Client: A tyrosine sits on a strand beside the helices of my target site, in a ryanodine receptor Ryr domain-containing protein from Bacteroidota.

The target sequence: MLNPEETEAQFEQRWWELMNQMRERFGKKPDLNALLLLIGVQELGQGAGPFTKEQKQDLMHIATCRLFSLSGYYEQEFVDEDGWPHYKLIRPVPFSNLKEQERMLKWHMLEYFDAFLREEE

The starting nanobody: QWQLVESGGGLVQAGGSLRLSCTASGFTLRIHFMGWYRQTAGNEREWVAFITNDGTTYYADSVKGRFTISRDNAKNTVYLQMNSLKPEDTAVYYCAASYNIILLVGDYWGQGTPVTVSS

This is the structural model for those sequences.
Amino acid sequence: MLNPEETEAQFEQRWWELMNQMRERFGKKPDLNALLLLIGVQELGQGAGPFTKEQKQDLMHIATCRLFSLSGYYEQEFVDEDGWPHYKLIRPVPFSNLKEQERMLKWHMLEYFDAFLREEE
Amino acid sequence: QWQLVESGGGLVQAGGSLRLSCTASGFTLRIHFMGWYRQTAGNEREWVAFITNDGTTYYADSVKGRFTISRDNAKNTVYLQMNSLKPEDTAVYYCAASYNIILLVGDYWGQGTPVTVSS
């Protein structure tokens, strides 16, 4: 369970605020794939590209693993010689219907960007 | 050019068995997992079972002990062995594949294969 004290309205307000921050910073509201790519590029730490299609898929996968590591589903195992982080599954992600998968992803993005903003302080 | 083609659905009596197959055609994407979802009329698709590229398997609580997922990487095929079928297992079963740990990012879906379990 993500946050049992949080109402659906409170969750949607947090998401709306994040999307407004992204619009202010980047000029438009990103979709989920754009957010994952952004997080993956940040986690790789090698600049904005260019990246091949396959590398962008890898970056989005890395981003997802990083996000779910906040709840202990994944753990970074090592960083390879080219600087790419590799994750391993620690415990099963509780797969559910697609609506619940989307909510889980958004919640972890909210936690990630809250932590990111604290680190900038 | 990914295609996922399911087969093996049909009509079966309660307590019976069916084996679903899903073959991926197309090439050279790293698939992190393949699995099965199901959908009854008026409801969202719900997951049933999945298998990762390293062979780790996961099952929904409603099917544990009755269903077994397996993978033949040489044939790009995933199987769902469904035993001890119940009327509540009646659904359209969809094969899914993804290069990500969730379907929203890198998902591919089959057309679905209907399964009907009669009492």

How do they meet?

Consultant: That tyrosine is target Y74, numbering each chain sequentially rather than by an antibody scheme. The binder's CDR3 lies against it and the helices bearing target H61, T64, F68 and Q101, while CDR2 and the framework cover a nearby loop. All structures and outcomes here are computed predictions, not measurements.

Client: What does the first step, N100D/I101A/I102V, do?

Consultant: In CDR3, N100 hydrogen-bonds to target T64 and the M60 backbone, while both isoleucines touch target F68. Predicted binding is reduced. No reliable pose emerges, so the cause is unclear.

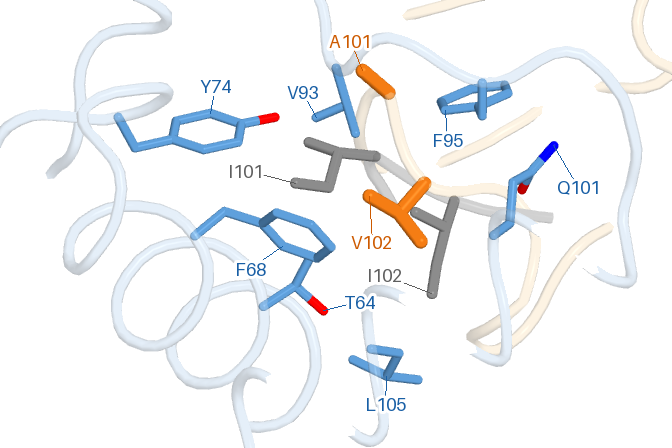
Binder I101A/I102V near target T64, F68 and Y74, with old side chains gray, new ones orange and target residues blue. Only one of the repeated predictions is pictured each time, with dashes for its possible hydrogen bonds; the text goes by what most predictions agree on, which may be fewer bonds.

Client: And Y58F/Y99H/I101P?

Consultant: Y58 in CDR2 rests on target L89 and P92, binder Y99 on target Q57, and I101 on target T64, F68 and Y74. The combination is predicted to be damaging. Its placement is uncertain, though proline might distort CDR3.

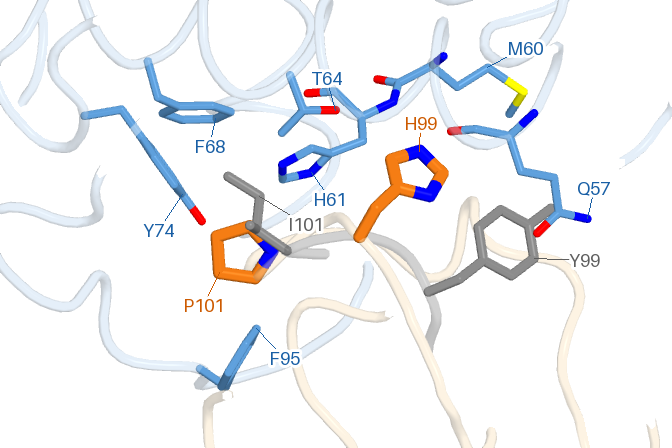
Binder I101P/Y99H near target Q57, F68 and Y74.

Client: What about N100Q/I101D/I102Y?

Consultant: The original trio covers target T64, F68 and Y74. Predicted binding is reduced, with no dependable pose. Aspartate may be costly among those aromatic rings, since burying a charge strips away its water.

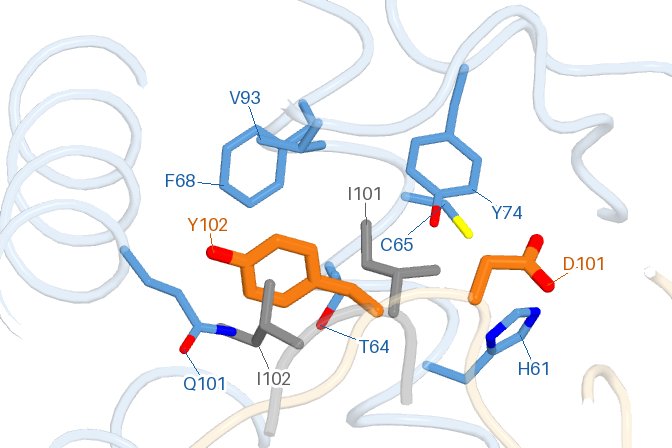
Binder I102Y/I101D near target T64, F68 and Y74.

Client: How does L29F/H32Y/Y99R/I102V fare?

Consultant: In CDR1, L29 grazes target Q57, and H32 meets target H61 and hydrogen-bonds to Y74. Binder Y99 touches target Q57, and I102 target F68 and L105. This step reduces predicted binding and leaves no trustworthy geometry to explain why.

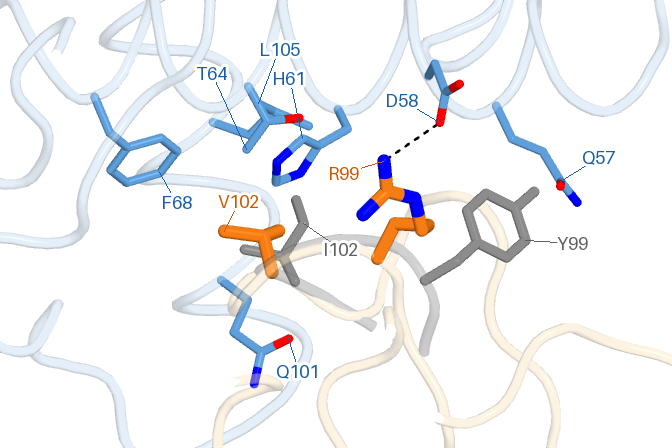
Binder I102V/Y99R near target Q57, D58 and F68.

Client: And N100D/I101D/V105L?

Consultant: Binder N100 and I101 share target T64, while V105 touches target L36. The set is predicted to be damaging. The pose is unresolved, but adjacent negative charges may suit this largely nonpolar patch poorly.

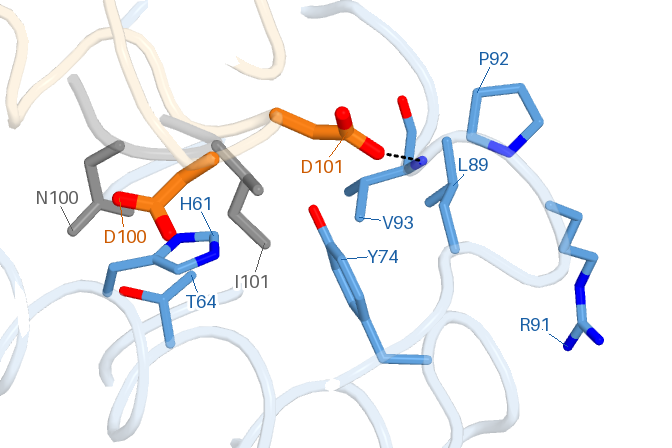
Binder I101D/N100D near target H61, T64 and Y74.

Client: What happens with Y58W/N100Q/L104H?

Consultant: Binder Y58 contacts target L89 and P92, N100 bonds to target M60 and T64, and L104 lies against target E102. Predicted binding is reduced. Larger side chains might crowd the interface, though no credible pose confirms that.

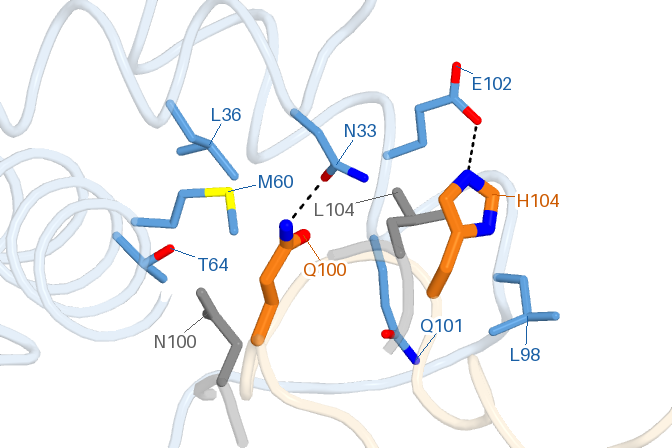
Binder N100Q/L104H near target M60, T64 and E102.

Client: And R30T/Y58M/I101V?

Consultant: R30 in CDR1 forms a salt bridge with target D58, while binder Y58 and I101 touch target L89 and Y74 respectively. These replacements are predicted to be damaging. The arrangement is uncertain, but threonine cannot supply arginine's charge, which may contribute.

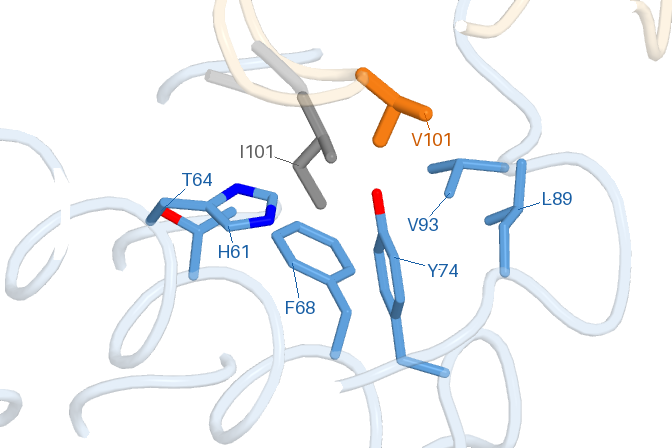
Binder I101V near target T64, F68 and Y74.

Client: What about Y58F/Y99F/I101L/V105I?

Consultant: In order, the old side chains touch target P92, Q57, Y74 and L36, among others. Although the chemistry changes little, predicted binding is reduced, without an interpretable pose. The starting nanobody remains the best design so far.

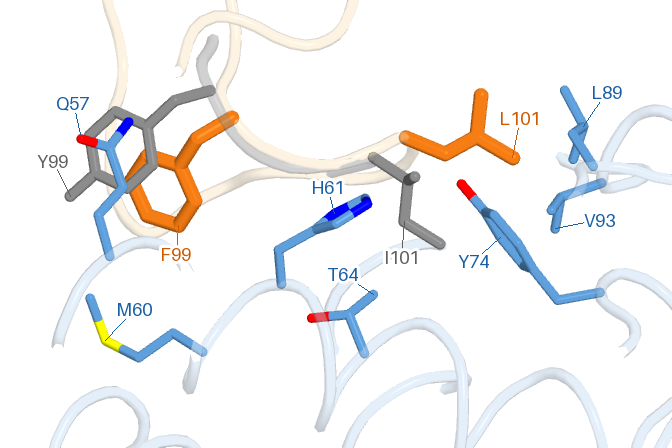
Binder I101L/Y99F near target Q57, T64 and Y74.

Client: How about Y99R/N100D/L103F/L104V?

Consultant: Binder Y99 touches target Q57, N100 bonds to target M60 and T64, the L103 backbone bonds to target Q101, and L104 meets target E102. Predicted binding is greatly improved, making this the best design so far.

Binder R99 now forms a salt bridge with target D58, and D100 hydrogen-bonds to target H61. The F103 backbone keeps the bond to target Q101, and the V104 backbone adds another. Binder I101 leaves target T64 but gains L89 and a backbone bond to Y74. Better polar pairing and a reseated loop probably help, but no single replacement earns the credit: Y99R and N100D also appear in earlier, unfavorable combinations.

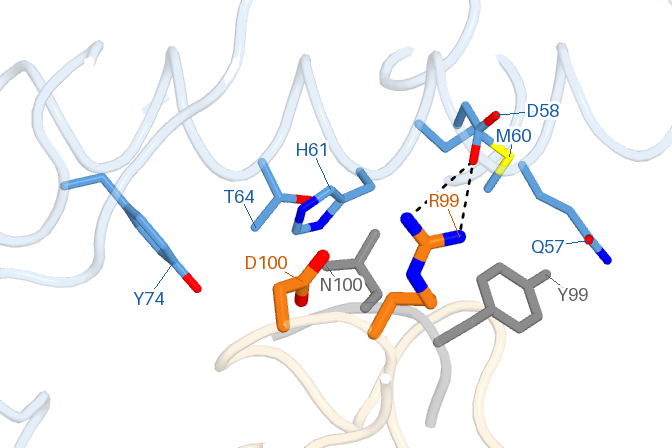
Binder N100D/Y99R near target D58, H61 and T64.

Client: Carrying those four forward, what does I101V/I102M/V105I do?

Consultant: Binder I101 now lies against target F68, Y74, L89 and V93; I102 against target T64, F68, F95 and Q101; and V105 against target L32, L36 and L105. Predicted binding is reduced. Binder V101 loses target F68 and the bond to Y74, M102 loses target F95, and I105 reaches nothing new. A looser fit may be responsible.

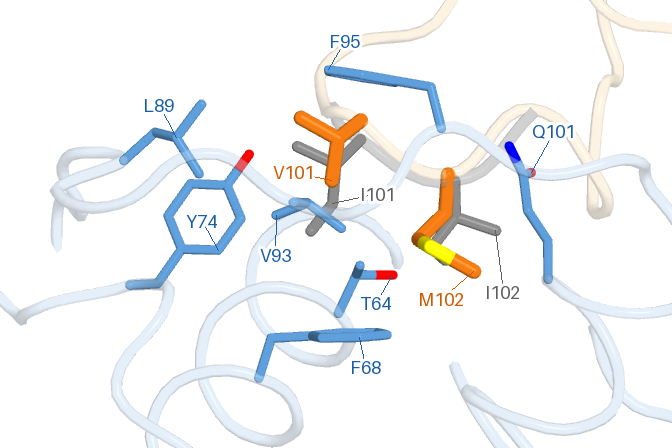
Binder I101V/I102M near target F68, Y74 and F95.

Client: And Y58F/I102P/F103W/V105I?

Consultant: Binder Y58 touches target P92, I102 the target's F68 patch, and V105 its leucine cluster, while the F103 backbone bonds to target Q101. This is predicted to be severely damaging. No reliable pose results; proline might bend the loop away from that bond.

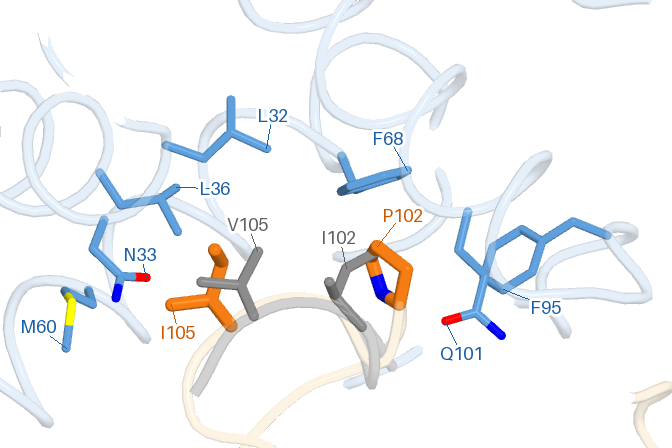
Binder I102P/V105I near target L32, L36 and F68.

Client: What about I101A/I102N/V104L?

Consultant: The isoleucines cover the surface around target F68, and binder V104 touches target E102 and bonds to Q101. Predicted binding is reduced. Binder A101 keeps only its backbone bond to target Y74, N102 touches only target T64, and positions 103 and 104 both lose their bonds to target Q101. Lost packing and lost hydrogen bonds could each matter.

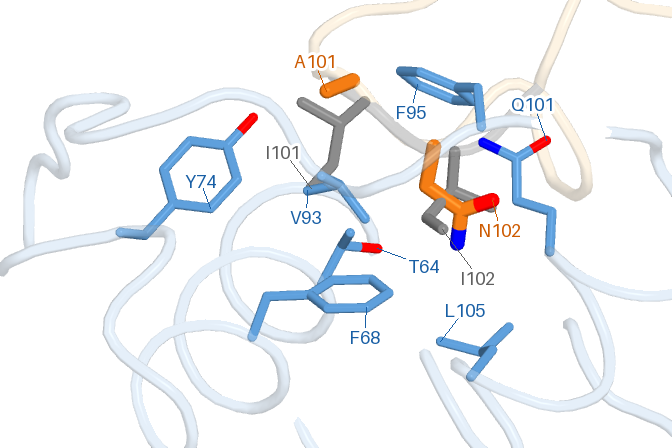
Binder I101A/I102N near target T64, Y74 and Q101.

Client: And I101A/I102V/F103Y?

Consultant: The same isoleucines change, along with binder F103, whose backbone holds target Q101. The step is predicted to be damaging. Backbone bonds to target Y74 and Q101 survive, but A101 loses its packing and V102 loses target F95. The thinner contact or the added hydroxyl could be at fault.

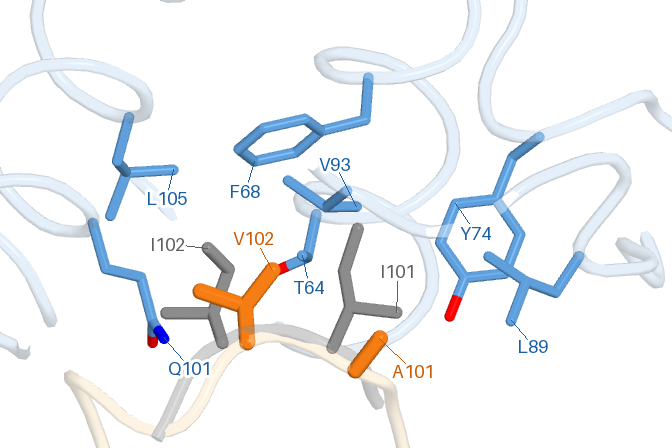
Binder I101A/I102V near target F68, Y74 and L89.

Client: What about H32Y/I101A/I102V?

Consultant: Binder H32 has no lasting contact by now, and the isoleucines still flank target F68. The combination is predicted to be advantageous and becomes the best design so far.

Binder Y32 hydrogen-bonds to target Q57, A101 keeps target L89 and the bond to Y74, and V102 touches target T64 and F68. Framework R45 gains a backbone bond with target L98, and binder F50 gains target L89, although binder E44 loses its salt bridge to target K99. Y32 may offset the smaller side chains, but the previous step also differs at 103, so its effect is not isolated.

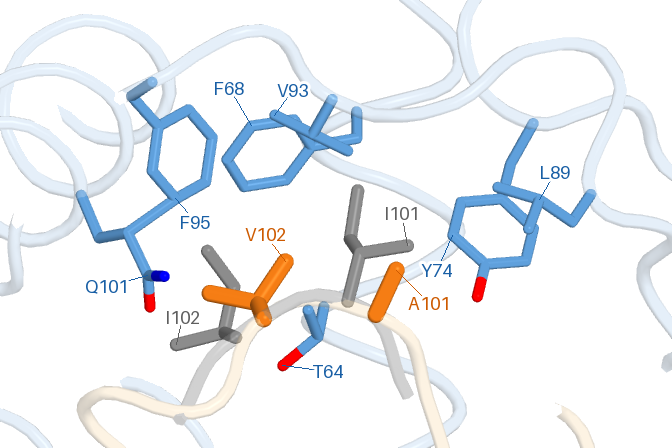
Binder I101A/I102V near target T64, F68, Y74 and L89.

Client: From there, what does R99Y/A101Y/F103N do?

Consultant: Binder R99 pairs with target D58, while the A101 and F103 backbones bond to target Y74 and Q101. Predicted binding is sharply reduced, with no dependable pose. Removing the charge and crowding position 101 are plausible causes.

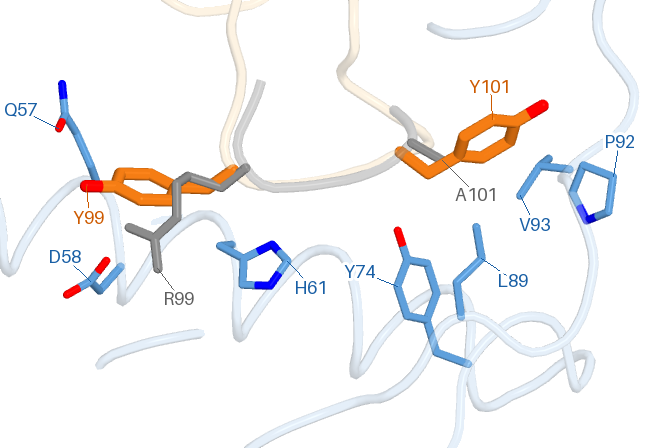
Binder A101Y/R99Y near target D58, H61 and Y74.

Client: And V102F/V104L/V105L/D107I?

Consultant: The valines touch target F68, Q101 and the leucine cluster respectively, and binder D107 meets target Q57. This is predicted to be highly damaging. Binder F102 additionally reaches target Y74 and V93, but I107 makes no stable contact. Binder Y37 and position 104 lose their bonds to target Q101, and R45 its bond to target L98. The extra bulk may push the framework away.

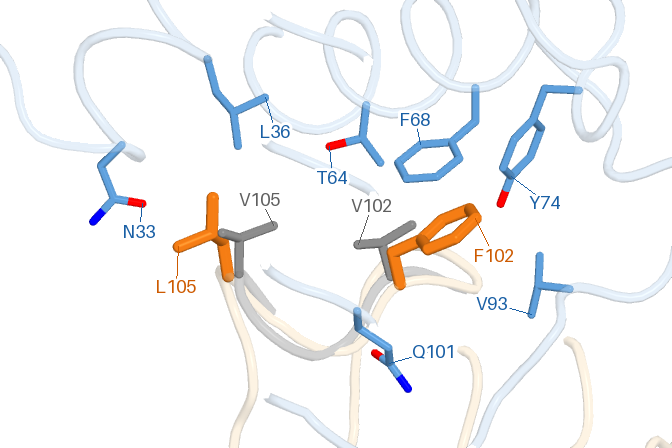
Binder V102F/V105L near target L36, F68 and Y74.

Client: Which design comes out best overall?

Consultant: The one carrying H32Y/Y99R/N100D/I101A/I102V/L103F/L104V. Its interface is modelled with confidence, and predicted binding is greatly improved over the start.

Its sequence: QWQLVESGGGLVQAGGSLRLSCTASGFTLRIYFMGWYRQTAGNEREWVAFITNDGTTYYADSVKGRFTISRDNAKNTVYLQMNSLKPEDTAVYYCAASRDAVFVVGDYWGQGTPVTVSS

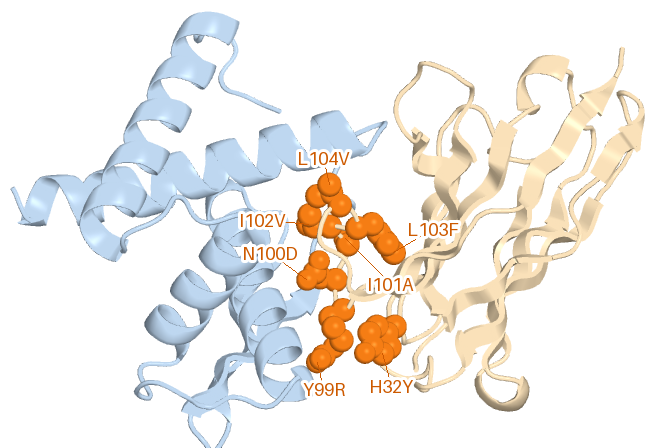
The whole final complex, target pale blue and binder pale orange, with side chains that differ from the start as orange spheres.

Client: So what does this target want from a binder?

Consultant: The predictions favor polar partners along one helix: binder arginine at 99 for target D58, aspartate at 100 for target H61, and tyrosine at 32 for target Q57. Beside them, they favor compact nonpolar side chains at binder 101, 102, 104 and 105, facing target L89, F68, L98 and L36 respectively. Hydrogen bonds appear to anchor the fit, from the binder's backbone at 101 to target Y74, at 103 and 104 to target Q101, and at 45 to target L98.

They disfavor combinations with aspartate at 101, proline or aromatic rings at 101 or 102, or added bulk that costs those bonds. Since every replacement comes in a group, these preferences are best applied together.